The starting design is an 89-residue helical minibinder: DLYRLIRELARRLSPPFRAAVEAAVDRAEREGTEDALLAFTMSTRASRLSPAERRLFQLVNDVAIQAGNGRAGLLERKLERFARYLEAQ

Its target is a DsrE family protein from Thermoprotei: MPNCRENIKRQPPSELTMTKVLFLVVSGDEKMDLALTMAANAVTKKLYEDLKVIFFGPSEERLLKLEGPAKDNFEKLLSGGAIDSSCVNYANNKGIKDAIAKLNVKLMPAGDRLSYYLNNGYQVVTF

Modelled complex:
């Protein structure tokens, strides 16, 4: 059977050949700003089938302090529907839950949201 | 209407999945919030879904995280594109 080209019969539909990516943004420093830039560019250029962002940890504090290009990229991602959530447990422990909610970011357990994306075929990139 | 489109698509899928989706949508409508859709998306049983069911499941996730942000038009186009995909099967 394997004596011929099988690539035609095994070529998936075009939407199935593109990667779905979850950016898990942990860092509360310039790595976060780079992640936001990379995510915003990826969405604009349509590099992936889908891109979602979860904020988990120190990045949740930096959300409240974003300025300049990092803030612009965050707003683009938020308005485009790419922001999944910020971790409710971390935000609560740091007393920033209400401040994050004012940004219109959903607050959910990061573990549950990460598991949803992993179980639905997303590849995870951590910053 | 996002919830009407979701119900229409779910009717073309397995009875157990359709029932679960319809229950989540009914609750979300009754409560006036996406919380029931979010609870539904956090199911860890996606591995038991058909490919078509997984795609609607992902679209329900998109509605759950975005619908309150004025993205109804974009989400409707995604749901209609999936409807055309199902018709091409």
């Amino acid at each position: 059977m394997p004596n011929c080209r099988e690539n035609i019969k095994r070529q998936p539909p075009s939407e199935l050949t593109m990667t779905k990516v979850l950016f898990l943004v942990v860092s509360g420093d310039e790595k976060m700003d780079l992640a936001l830039t990379m995510a915003a560019n990826a969405v604009t250029k349509k590099l992936y089938e889908d891109l979602k962002v979860i904020f988990f940890g120190p990045s949740e504090e930096r959300l409240l302090k974003l300025e300049g290009p990092a803030k612009d990229n965050f707003e683009k991602l938020l308005s485009g529907g790419a922001i999944d959530s910020s971790c409710v447990n971390y935000a609560n422990n740091k007393g920033i839950k209400d401040a994050i909610a004012k940004l219109n970011v959903k607050l959910m357990p990061a573990g549950d949201r990460l598991s949803y994306y992993l179980n639905n075929g997303y590849q995870v990139v951590t910053f | 209407d996002l919830y009407r489109l979701i119900r229409e698509l779910a009717r073309r899928l397995s009875p157990p999945f359709r029932a679960a989706v319809e229950a989540a949508v009914d609750r979300a409508e009754r409560e006036g919030t996406e919380d029931a859709l979010l609870a539904f998306t956090m199911s860890t049983r996606a591995s038991r879904l058909s490919p078509a069911e997984r795609r609607l499941f992902q679209l329900v996730n998109d509605v759950a995280i975005q619908a309150g942000n004025g993205r109804a038009g974009l989400l409707e186009r995604k749901l209609e594109r999936f409807a055309r995909y199902l018709e091409a099967q």

The structures are predicted, and every binding outcome is computed from their interfaces rather than measured.

On binder helix 3, E34 pairs with target K106, while L38, T41 and M42 rest against target M108, Y116 and D112, respectively. On helix 4, F57 lies against target Y116 and N120, and N61 touches Y116 and hydrogen-bonds to target R113 and Y117. Binder D62 forms a salt bridge with target K52, near D50, and binder I65 meets target K52 and D84. Binder Q66 and R71 hydrogen-bond to the target backbone at G81 and S79. This is the first working design.

## Mutant 1: position 65

The binder with I to K at position 65 is predicted to underperform the working design by far and is discarded. The isoleucine lies against target K52 and D84, whereas the mutant cannot be placed reliably. Repulsion between the new lysine and target K52 is a possible cause.

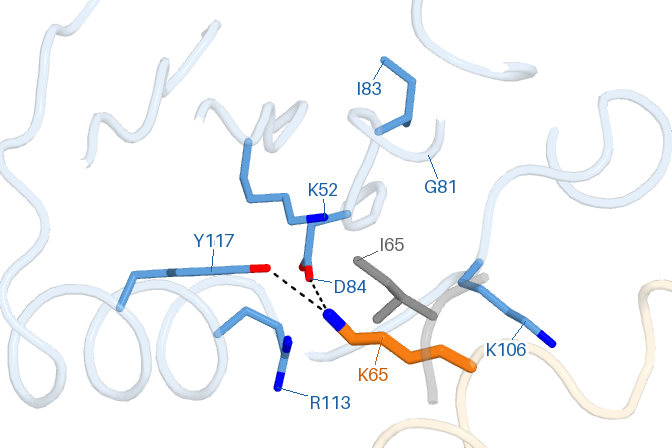
I to K at position 65 (old side chain gray, new orange), with target residues including K52 and D84 in blue. Only one of the repeated predictions is pictured each time, with dashes for its possible hydrogen bonds; the text follows the consensus of the predictions, so the two can differ.

## Mutant 2: positions 69 and 74

When N to A at position 69 and L to V at position 74 are modeled, the complex is stabilized, and both changes are kept. Neither position, in a loop and helix 5 respectively, contacts the target steadily before or after. Binder R71 shifts toward target G80 and G81, hydrogen-bonding to the G80 backbone, while binder E34 loses its salt bridge. The benefit appears indirect and cannot be assigned to either change.

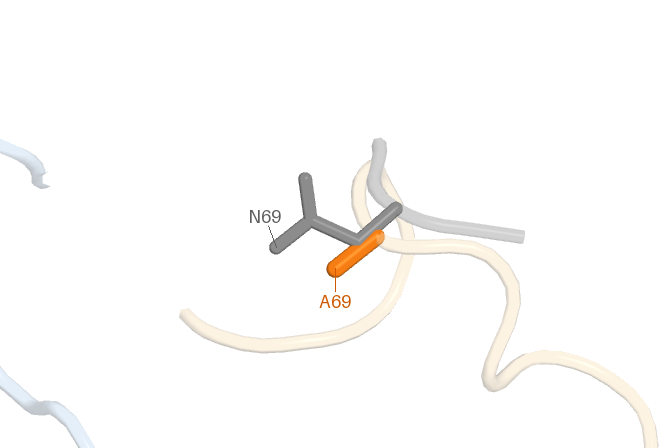
N to A at position 69, with no target residue near enough to draw.

## Mutant 3: positions 61 and 71

The mutant with N to L at position 61 and R to H at position 71 shows greatly reduced predicted binding and is dropped. No dependable binding arrangement emerges. Leucine cannot reproduce asparagine's hydrogen bonds to target R113 and Y117, and histidine may not reach the target G80 backbone. Either loss could matter.

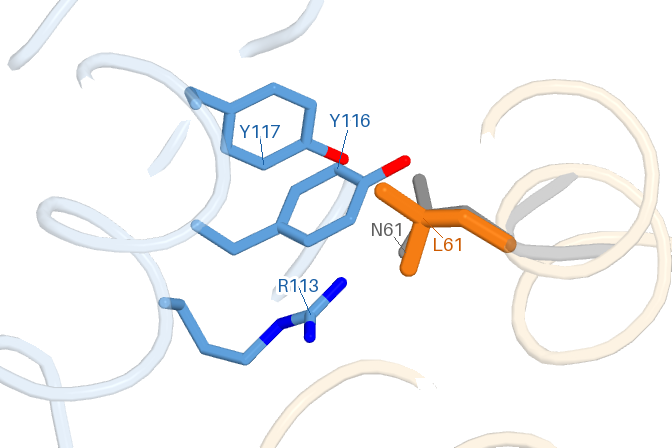
N to L at position 61, laid onto the earlier design's pose beside target R113, Y116 and Y117.

## Mutant 4: position 46

For A to P at position 46, predicted affinity rises, and the change is carried forward. The loop alanine only grazes target N119 and N120, whereas proline settles against both. Binder R71 also gains a hydrogen bond to the target S79 backbone. The proline ring plausibly adds contact surface while stiffening the loop.

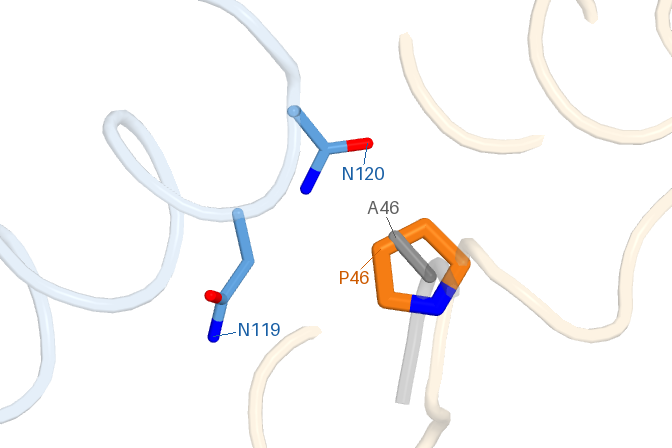
A to P at position 46, with target N119 and N120.

## Mutant 5: positions 57 and 58

Together, F to N at position 57 and Q to I at position 58 are predicted to strengthen binding, and both are kept. These helix 4 neighbors trade roles. Position 57 exchanges aromatic contact with target Y116 and N120 for a hydrogen bond to Y116. Position 58 gives up hydrogen bonds to target K20 and Y122 and leans against N120. The arrangement may suit this patch better, but the two contributions cannot be separated.

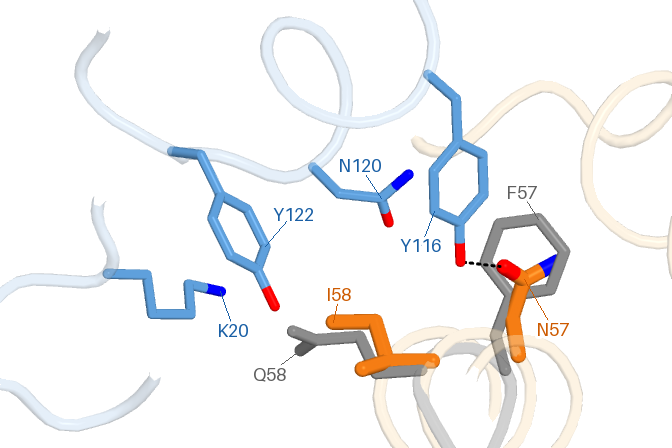
F to N at position 57 and Q to I at position 58, with target K20, Y116, N120 and Y122.

## Mutant 6: position 38

The computed outlook for L to M at position 38 is about neutral, so leucine stays. Methionine preserves the contact with target M108 and also reaches R113, while binder R71 loses touch with target G81. Either hydrophobic side chain seems adequate here.

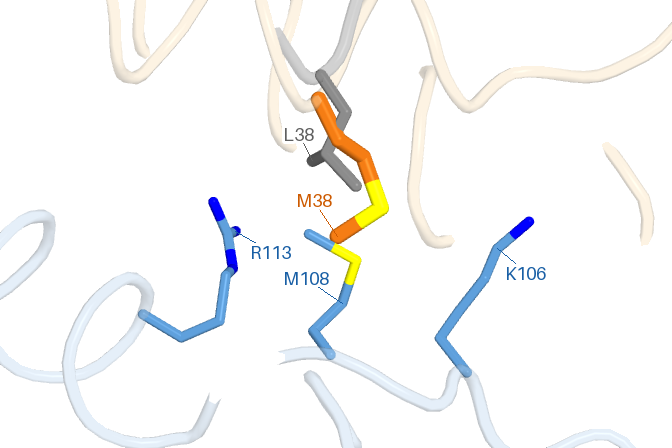
L to M at position 38, with target K106, M108 and R113.

## Mutant 7: position 65

The binder with I to L at position 65 roughly matches the working design in predicted binding and is not adopted. Isoleucine touches target K52, whereas leucine meets target D84 and K106, apparently an even exchange between uncharged side chains of equal size.

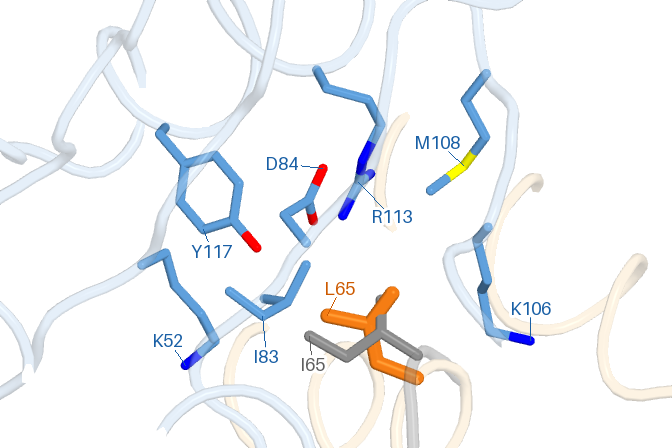
I to L at position 65, with target residues including K52, D84 and K106.

## Mutant 8: position 57

When N to P at position 57 is modeled, the complex is strongly destabilized, so asparagine remains. The hydrogen bond to target Y116 disappears, and binder P46 and I58 lose contact with target N119 and N120, respectively. Proline lacks a backbone amide hydrogen and probably distorts helix 4.

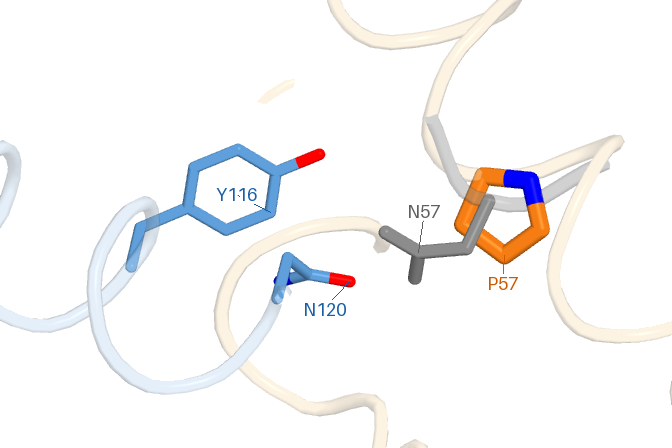
N to P at position 57, with target Y116 and N120.

## Mutant 9: position 41

The mutant with T to Y at position 41 shows sharply reduced predicted binding and is discarded. Tyrosine, like threonine, lies against target Y116, but binder N57 loses its hydrogen bond to that residue and binder I58 leaves target N120. The bulky ring may crowd helix 4 away from these partners.

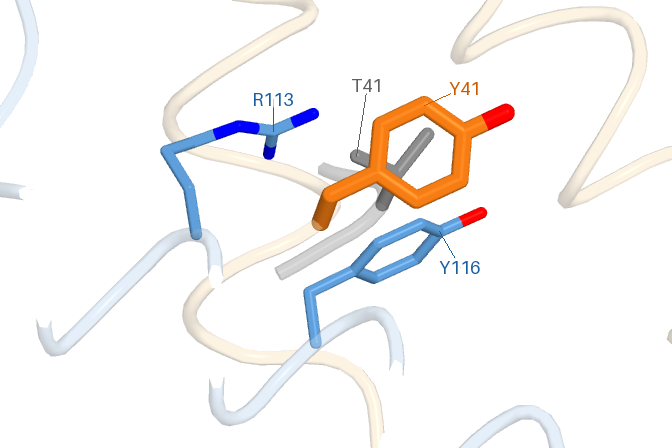
T to Y at position 41, with target R113 and Y116.

## Mutant 10: positions 61 and 65

For N to Y at position 61 with I to V at position 65, predicted affinity falls steeply, and neither change is kept. The binder's placement becomes uncertain. Tyrosine may be too large for the site where asparagine bonds to target R113 and Y117, although a contribution from valine cannot be excluded.

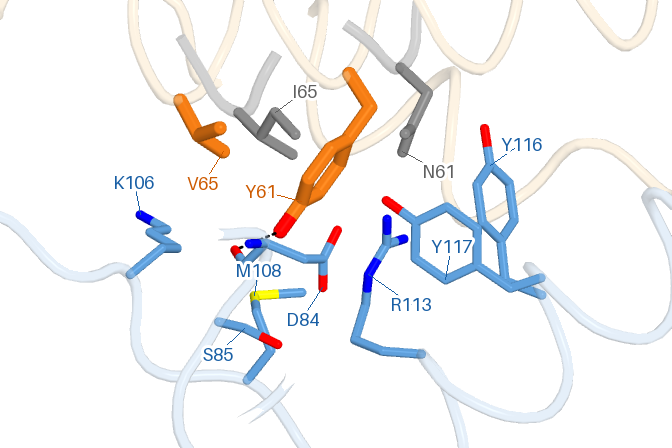
N to Y at position 61 and I to V at position 65, with target residues including D84, R113 and Y117.

## Mutant 11: position 65

Changing I to S at position 65 is predicted to leave binding about the same, and isoleucine stays. Serine gives up the contact with target K52 and only brushes target D84, K106, M108 and R113. Hydrophobic bulk therefore seems dispensable here, which suggests that lysine's difficulty lies in its charge or length.

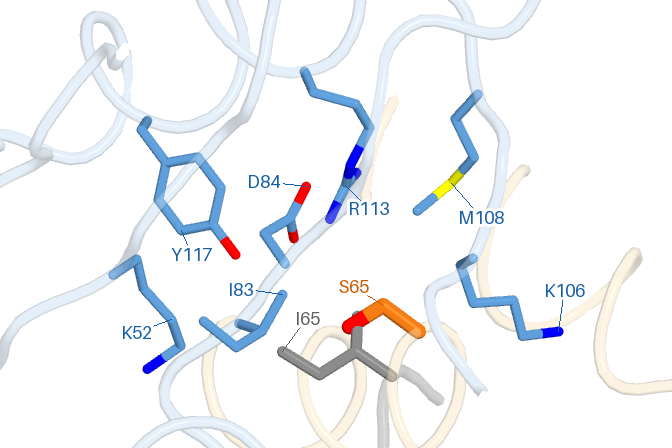
I to S at position 65, with target residues including K52, D84 and M108.

## Mutant 12: positions 57 and 61

The computed outlook for N to D at both positions 57 and 61 is strongly negative, and both asparagines remain. Binder D57 still hydrogen-bonds to target Y116, now through backbone. Binder D61 trades the hydrogen bonds to target R113 and Y117 for a salt bridge with R113, but sits near the negative target D84. Repulsion and the loss of amide donors may outweigh the new pairing, though neither change is tested alone.

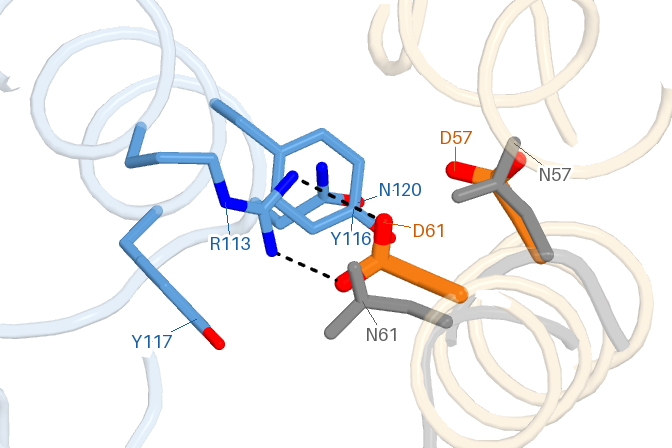
N to D at positions 57 and 61, with target R113, Y116, Y117 and N120.

## Mutant 13: positions 41 and 42

The binder with T to Q at position 41 and M to F at position 42 is predicted to fall far short of the working design and is dropped. Glutamine adds a hydrogen bond to target Y116. Phenylalanine keeps methionine's contact with target D112 but exchanges R113 and Y116 for M108 and P109. The larger side chains may seat helix 3 less well, but the contacts do not settle the cause.

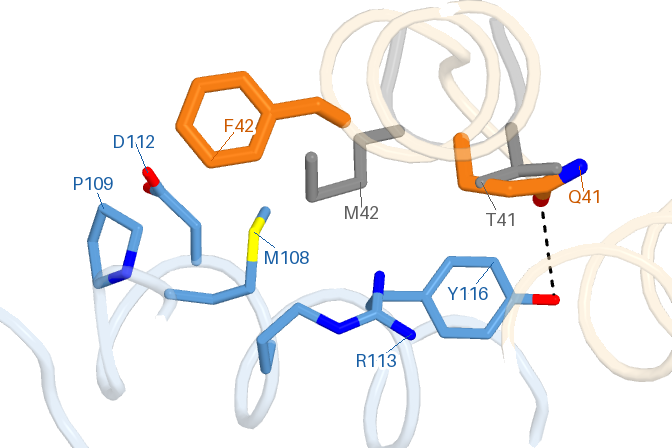
T to Q at position 41 and M to F at position 42, with target M108, P109, D112, R113 and Y116.

## Mutant 14: position 61

When N to T at position 61 is modeled, the complex is greatly destabilized, and the change is rejected. Threonine hydrogen-bonds to target Y116 instead of R113 and Y117, and binder I65 and R71 lose contact with target K52 and G81. This isolated change suggests that polarity is insufficient without the reach and geometry of asparagine's amide.

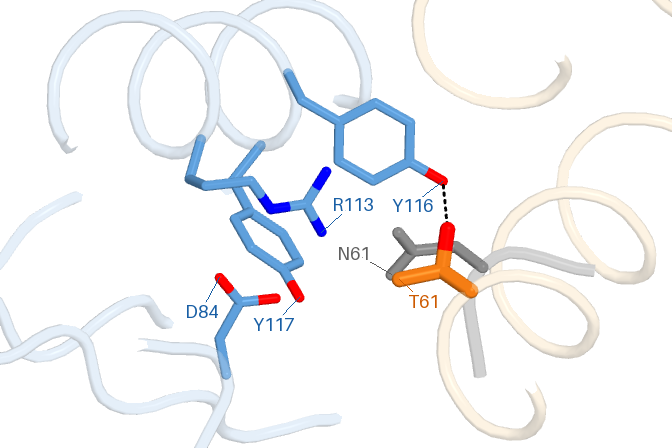
N to T at position 61, with target D84, R113, Y116 and Y117.

## Mutant 15: position 72

The mutant with A to P at position 72 shows improved predicted binding and becomes the working design. Neither residue holds a steady target contact. Nearby, however, binder A69 now meets target L78, and binder R71 forms a backbone-to-backbone hydrogen bond with target S79. Proline at the start of helix 5 may brace the preceding loop, offsetting contacts lost by binder M42 (target D112 and Y116) and R71 (target G81).

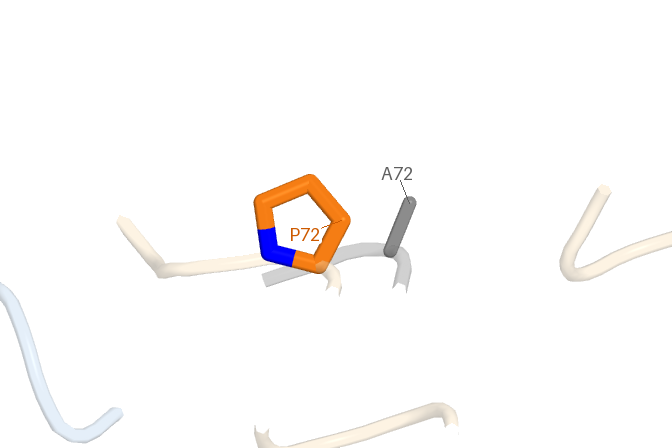
A to P at position 72, with no target residue near enough to draw.

## Mutant 16: positions 41 and 61

For T to F at position 41 with N to W at position 61, predicted affinity drops sharply, and both changes are discarded. The modeled complex is too uncertain to assign new contacts. Both original residues touch target Y116, so two large rings probably overfill that region while sacrificing asparagine's hydrogen bonds.

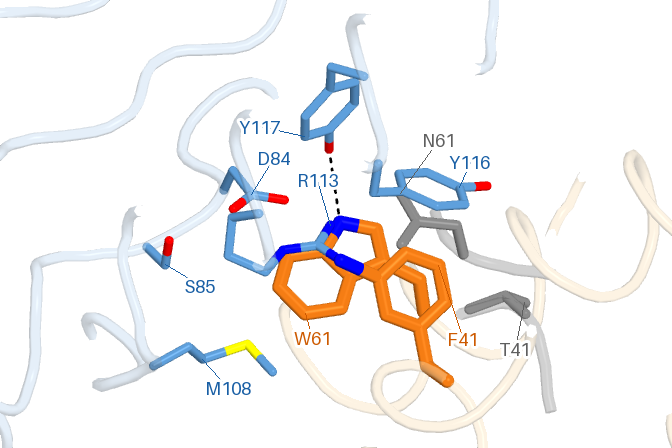
T to F at position 41 and N to W at position 61, with target residues including R113, Y116 and Y117.

## Mutant 17: positions 61 and 65

Together, N to V at position 61 and I to V at position 65 are predicted to weaken binding severely, and neither is kept. The binder has no reliable placement. Valine cannot hydrogen-bond through its side chain to target R113 or Y117. Since position 65 tolerates leucine and serine, position 61 is the likelier cause, though this is unproven.

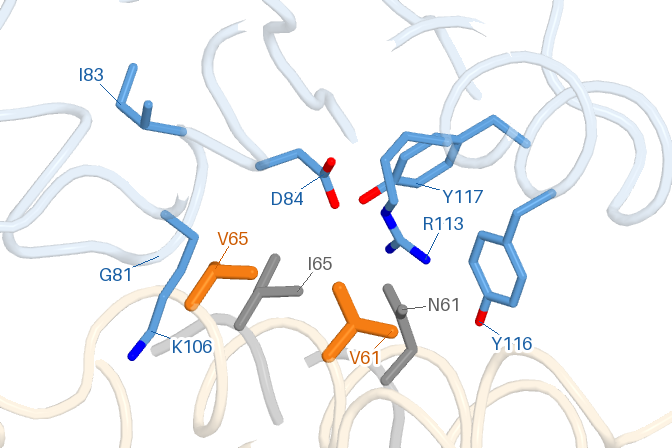
N to V at position 61 and I to V at position 65, with target residues including D84, R113 and Y117.

## Mutant 18: position 46

The computed outlook for P to A at position 46 is negative, so proline stays. Close contact with target N119 fades to a light touch on N119 and N120. Binder A69 also leaves target L78, and binder R71 trades its backbone-to-backbone bond with target S79 for another hydrogen bond to that backbone. The reversal supports a lasting role for proline in seating the binder.

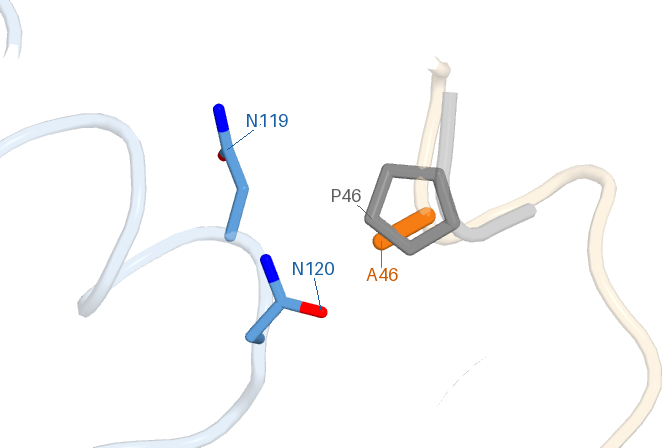
P to A at position 46, with target N119 and N120.

## Mutant 19: position 78

The binder with K to E at position 78 is predicted to underperform the working design and is not adopted. The helix 5 lysine lies near target K52, so reversing its charge might seem helpful, but glutamate finds no steady partner. Binder I65, A69 and R71 lose interactions with target D84, L78 and S79, respectively, suggesting an indirect cost.

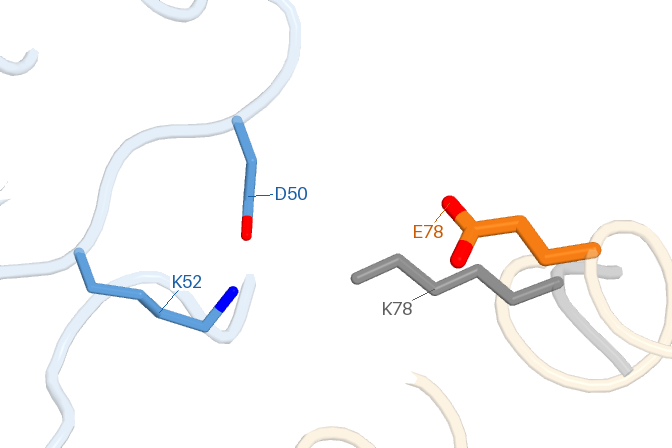
K to E at position 78, with target D50 and K52.

## The final design

The best design overall is mutant 15: DLYRLIRELARRLSPPFRAAVEAAVDRAEREGTEDALLAFTMSTRPSRLSPAERRLNILVNDVAIQAGAGRPGVLERKLERFARYLEAQ

It carries A69, V74, P46, N57, I58 and P72 and is predicted to bind far better than the start, with a confidently modeled interface.

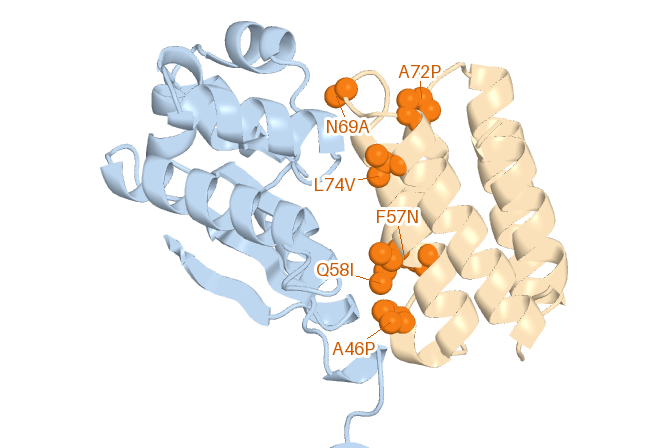
The whole final complex, with the target pale blue, the binder pale orange and side chains that differ from the start as orange spheres.

The predictions favor a binder centered on target R113, Y116 and Y117. Binder N61 supplies a compact, neutral amide there, and every mutant replacing it fares far worse. Around it, the favored binder residues are a small T41, a flexible M42, a hydrophobic leucine or methionine at 38, and the pairing of polar N57 with nonpolar I58. Binder D62 retains its salt bridge to target K52, although its importance is untested. At the edges, the predictions favor proline at binder position 46 against target N119, and at 72, where it seems to help the adjoining loop meet target L78 and S79. Binder position 65 accepts uncharged isoleucine, leucine or serine.

The predictions argue against lysine at binder position 65, bulky rings at 41 or 61, proline at helical position 57 and glutamate at 78. They favor preserving the fit around target Y116 and Y117 over adding a hydrogen bond or salt bridge that disturbs it.